A phenylalanine on one of the target's strands offers its ring to two helices of a 65-residue minibinder. The target is a DUF4189 domain-containing protein from Stenotrophomonas, or possibly one domain of it. Both the complexes and the binding outcomes described here come from modeling rather than measurement.

Target: MRKLVVLALLSALVSCGGSGPKVWRVVAKQGDFHFVEIDERFAGNADVIGRAVADVCKEKRFCFVGVWSSKDRTPSALPMSDDAVATQLASYRQNTSTGLQKLMLKCGRFAGQDESTCFSD

Starting binder: MVEELKKRVEELIEENPKSWGRTRSELYAILFKLVEIIEENKGDKELVEKAEKLKDELMEFILKN

Co-folded model of the target and the binder:
């Protein structure tokens, strides 16, 4: 009833955040770098983060993504503030010409994480 | 100027091991500044060639690392 009307209004008014409105959105872009916000309920979920970056980078040759939780402030420009560096959940880079696809998760933020392949501040 | 950006890139790469997030953030900022320089200075062939060379080298480093 009221929830359906609110969803329709949000859909009609949304021109921010890009084309994937469910649990994540593109907040801003700078060149090929995309600033992505993910709903805080999924901030520890590597599978959801992986789907988000794959969707953002679909059909792009060069693509870079940073991912932040909705509980934090997603940056909109580079270089990032100290807070944005500290709260970043994921970093992704892609070059389809070479087949490179590399997702790195922030060290210490994900269960069962391989600490040899994560990134730090 | 492009030479100043090149010097900064070299400094950042040398310091990279322990400050990956901050270092990478600054490298991205320089990368897209170089794109700006190229687009805003199309009539200056020497400047564009220097900026494109550094941009390509930096892109390769960022993708590889």

That phenylalanine is target F64, met by binder Y28 on helix 2 and by M59, I62 and L63 on helix 3. Every swap changes the binder and is compared with the current lead, initially the starting design.

## Round 1: Y28->L

Y28->L leaves predicted binding about the same, and the lead stands. Tyrosine lies against target F33, F64 and L78. The smaller leucine reaches the phenylalanines but not L78, while binder R24 settles against target R93. An aromatic ring seems dispensable here.

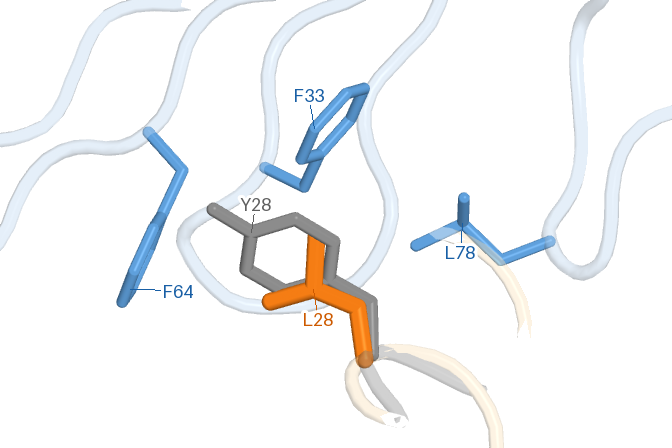
Y28->L beside target F33, F64 and L78, with the old side chain gray, the new one orange and target residues blue. Throughout, dashed lines are the polar contacts of just the one model drawn; the description keeps to bonds found in a majority of the models.

## Round 2: L63->P

L63->P is predicted to impair binding severely. Leucine nestles among target F62, F64, N95 and L100, and its backbone hydrogen-bonds to target R93. The variant cannot be placed reliably; proline plausibly both shortens the nonpolar reach and distorts helix 3.

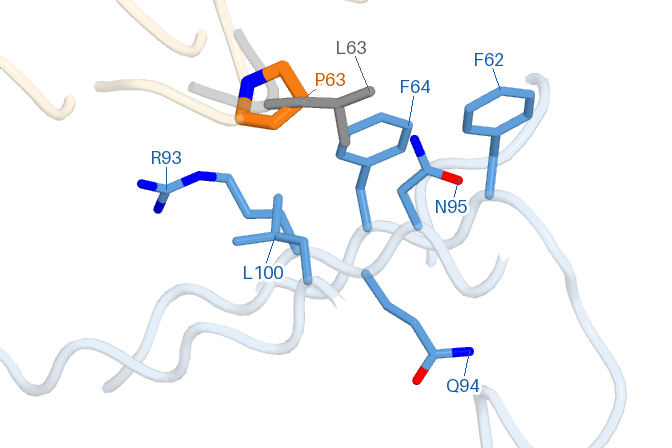
L63->P laid onto the earlier pose, near target F62, F64, R93 and L100.

## Round 3: S25->M/F32->Q

With S25->M/F32->Q, the design is far less likely to bind, by the model. On helix 2, S25 hydrogen-bonds to the backbone of target M80, while F32 covers target Q30 through F33 and L78. No dependable pose emerges, and losing either the hydroxyl or the ring could be responsible.

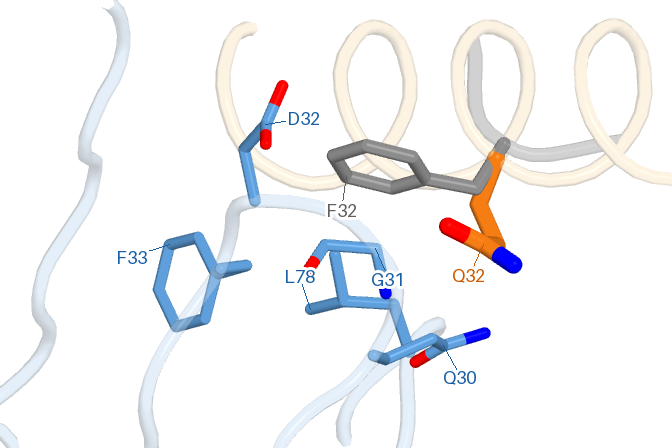
F32->Q with target Q30, G31, D32, F33 and L78.

## Round 4: S25->P/F32->I

S25->P/F32->I is computed to be highly unfavorable, again with an uncertain pose. The same hydroxyl and ring disappear. Isoleucine remains nonpolar, but proline may disrupt helix 2, so neither swap can be judged alone.

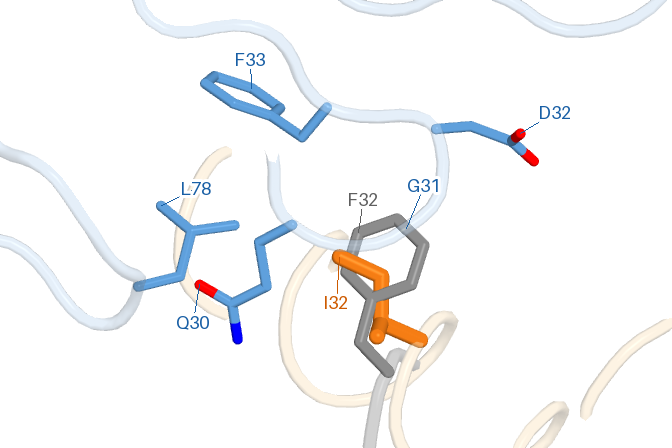
F32->I with target Q30, G31, D32, F33 and L78.

## Round 5: F32->Y

The F32->Y variant is predicted to bind much more tightly and becomes the current lead. The ring keeps target Q30, G31, D32 and L78, gives up F33, and gains a hydrogen bond to the backbone of target D32. Tyrosine probably suits this loop because it combines a flat packing surface with a hydroxyl for exposed backbone.

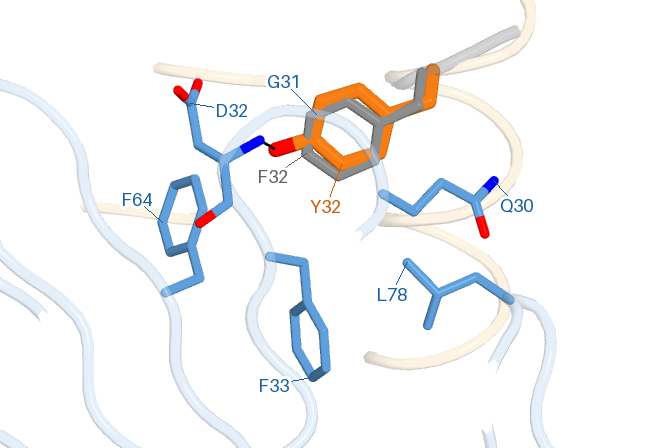
F32->Y among target Q30, G31, D32, F33, F64 and L78.

## Round 6: R8->K/Y28->L

R8->K/Y28->L is predicted to improve binding, and both swaps join Y32 in the current lead. Position 8, on helix 1, makes no lasting target contact with either side chain. L28 now reaches target F33, F64 and L78, as tyrosine did, while binder I62 loses its backbone hydrogen bond to target R93. Leucine may fit better alongside Y32, but its effect cannot be separated from that of K8.

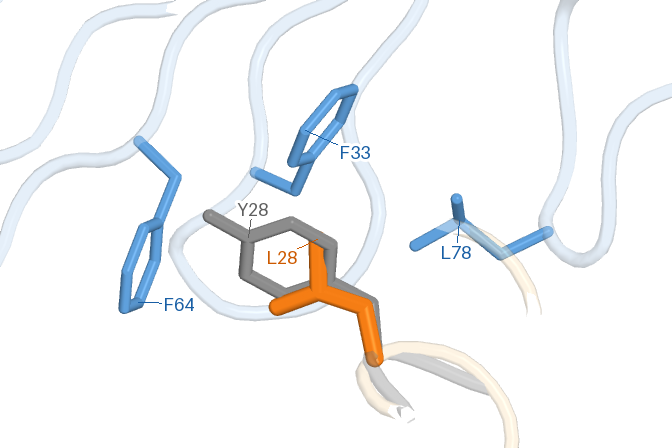
Y28->L against target F33, F64 and L78.

## Round 7: K18->Y/A29->I

For K18->Y/A29->I, the model makes binding much less likely and finds no convincing pose. K18, on helix 1, only grazes target S120 and D121, whereas A29 sits against target L78 and P79. A branched side chain may crowd that close approach, though tyrosine could also be at fault.

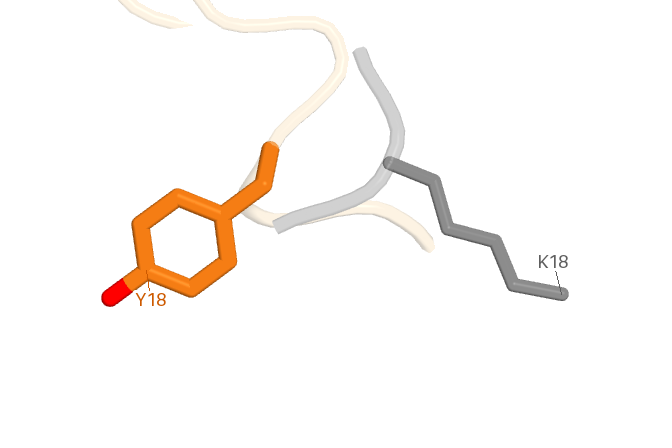
K18->Y laid onto the earlier pose, with no target residue close enough to draw.

## Round 8: G21->A/E26->F

G21->A/E26->F is predicted to bind far more weakly. G21, on helix 2, makes a backbone-to-backbone hydrogen bond with target S120; alanine instead rests on target F119. F26 scarcely reaches target P79, which glutamate packed against. Binder W20 loses its packing with target S91, M104 and F119, and new contacts from binder K18 to target C107, E115 and C118 evidently do not compensate. Either swap could drive this rearrangement.

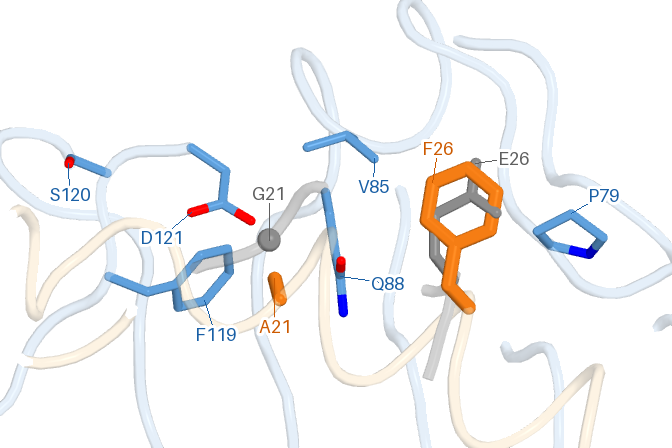
G21->A/E26->F near target P79, V85, F119, S120 and D121.

## Round 9: E26->F/L63->F

E26->F/L63->F is computed to be strongly unfavorable. Large rings replace the glutamate at target P79 and the leucine beside target F62 and F64. With no trustworthy pose, the contacts cannot show which matters more.

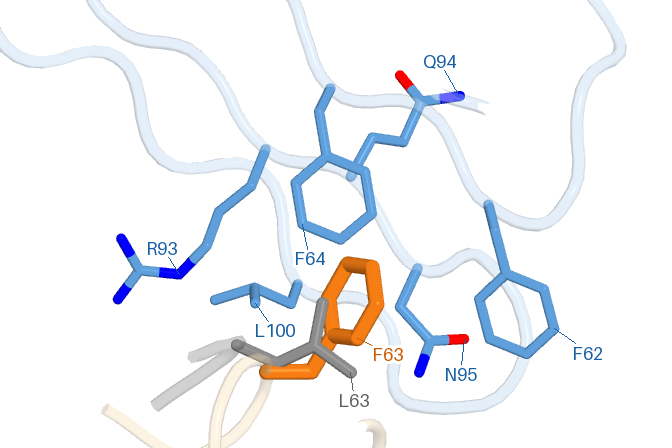
L63->F with target F62, F64, R93, Q94, N95 and L100.

## Round 10: E26->F

On its own, E26->F is predicted to impair binding greatly. Phenylalanine leaves target P79 and finds no stable partner. Binder W20 and G21 lose their backbone-to-backbone hydrogen bonds with target D121 and S120, although binder K18 gains bonds to target E115 and S120. Glutamate may help position helix 2. This swap could account for rounds 8 and 9, leaving G21->A unresolved.

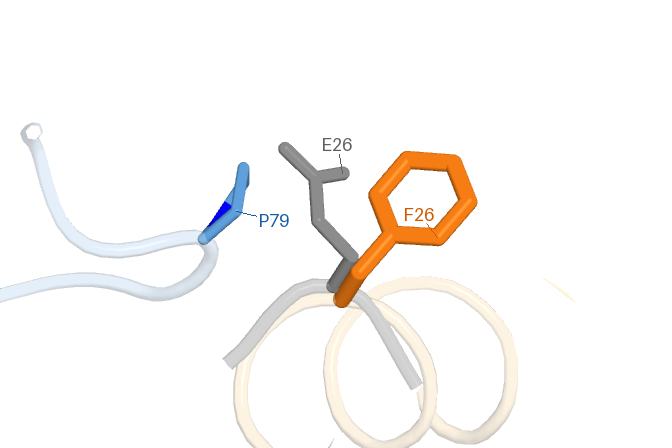
E26->F near target P79.

## Round 11: L63->F

L63->F alone gives much weaker predicted binding. The ring retains leucine's partners and adds packing with target R93 and Q94, while binder M59 moves from target F64 to F62. The contacts do not clearly explain the loss, though extra bulk may unsettle helix 3. Touching more residues need not mean fitting better.

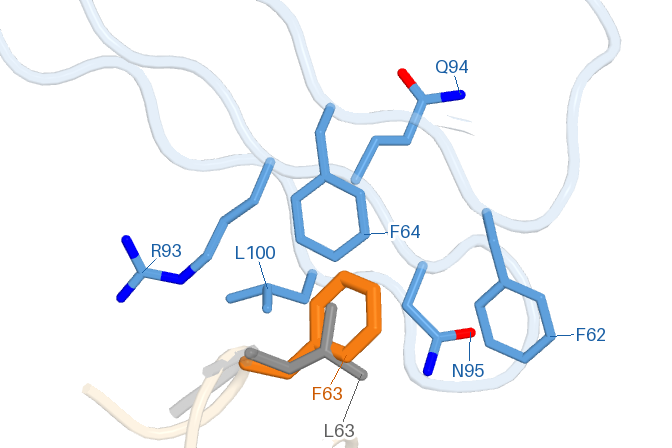
L63->F among target F62, F64, R93, Q94, N95 and L100.

## Round 12: R24->K

Predicted binding is essentially unchanged by R24->K, so arginine stays. On helix 2, R24 packs against target R93 despite their shared positive charge. Lysine keeps the nearby charge and loses the packing, suggesting that this packing contributes little.

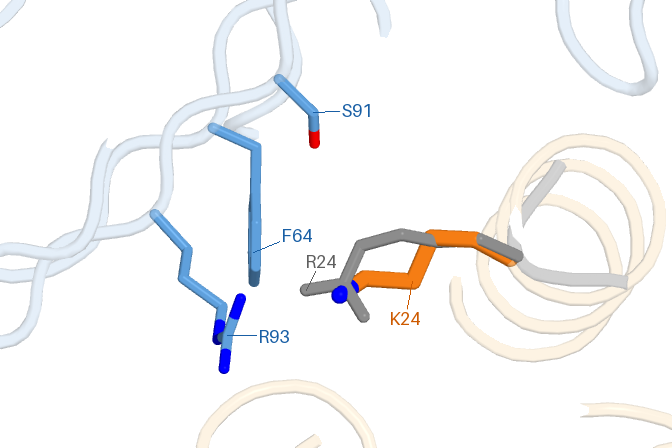
R24->K near target F64, S91 and R93.

## Round 13: L28->M

L28->M is computed to be unfavorable. Methionine keeps target F33 and F64 but misses L78. Leucine also missed L78 in round 1 without penalty, so that loss is an incomplete explanation; methionine's greater flexibility may matter too.

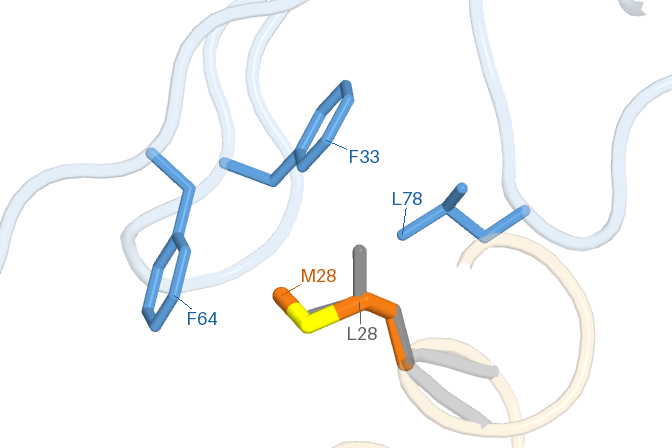
L28->M beside target F33, F64 and L78.

## Round 14: S25->N/E26->D

The model rates S25->N/E26->D far less likely to bind. Asparagine preserves the hydrogen bond to target M80 and also reaches target P79 and V85, while the shorter aspartate only brushes P79. Weakened P79 contact echoes round 10, but asparagine's bulk could contribute, and both new residues favor helices relatively poorly.

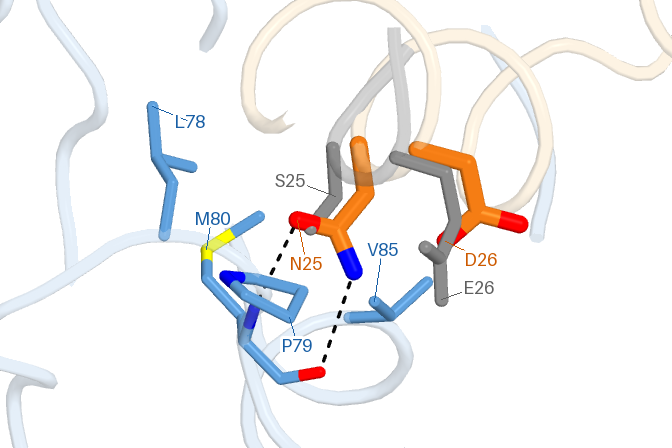
S25->N/E26->D with target L78, P79, M80 and V85.

## Round 15: R24->H

R24->H is predicted to bind much more weakly. Histidine largely removes the like charge but hardly reaches target S91 or R93, and the backbone hydrogen bond to target R93 passes from binder L63 to I62. Since lysine is tolerated, this position may need a long, flexible or positive side chain.

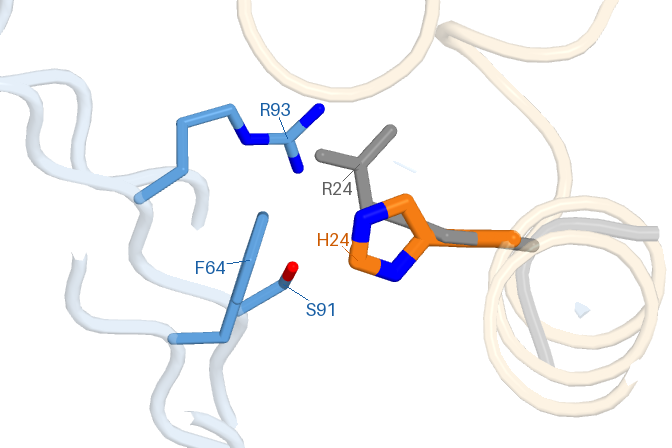
R24->H near target F64, S91 and R93.

## Round 16: R22->N/L63->Y

R22->N/L63->Y is predicted to impair binding sharply. On helix 2, R22's salt bridge with target D82 gives way to asparagine contacts with target F119 and S120. The binder shifts: Y63 keeps target F62 and F64 and hydrogen-bonds to target D32 and N95, but leaves L100 and R93. Binder W20 loses target S91, F119 and D121. The missing charge and the larger ring are both plausible causes.

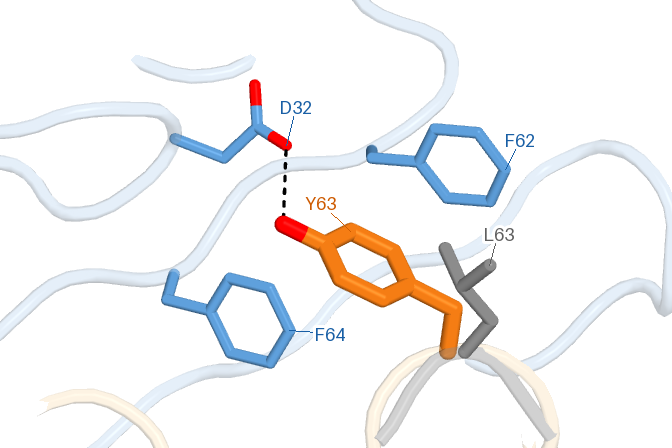
L63->Y with target D32, F62 and F64, the old binder laid onto the new pose.

## What the target asks of a binder

The best design is the lead from round 6, carrying R8->K/Y28->L/F32->Y. It has a confidently modeled interface and is predicted to bind much more tightly than the start.

Final binder: MVEELKKKVEELIEENPKSWGRTRSELLAILYKLVEIIEENKGDKELVEKAEKLKDELMEFILKN

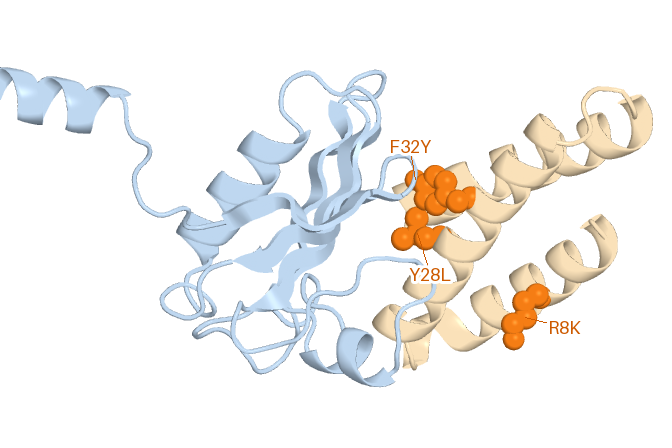
The final complex, with the target pale blue, the binder pale orange and side chains that differ from the start as orange spheres.

The predictions favor tyrosine at binder position 32, packing on the target's loop and hydrogen-bonding to the D32 backbone; this is the clearest single gain. Around target F64 they favor leucine at binder positions 28 and 63, supported by M59 and I62. Binder position 26 does best with glutamate against target P79, and position 24 accepts arginine or lysine.

The modeled interface also rests on binder W20 against target S91, M104 and F119, G21 bonded to target S120, R22 paired with target D82, and the small S25 and A29 along target L78 to M80. None of these was changed alone, so their requirements are less certain.

The predictions argue against proline or aromatic rings at binder position 63, phenylalanine at 26, histidine at 24 and methionine at 28. Overall, they favor side chains that fit closely and preserve the backbone hydrogen bonds over those that merely add bulk.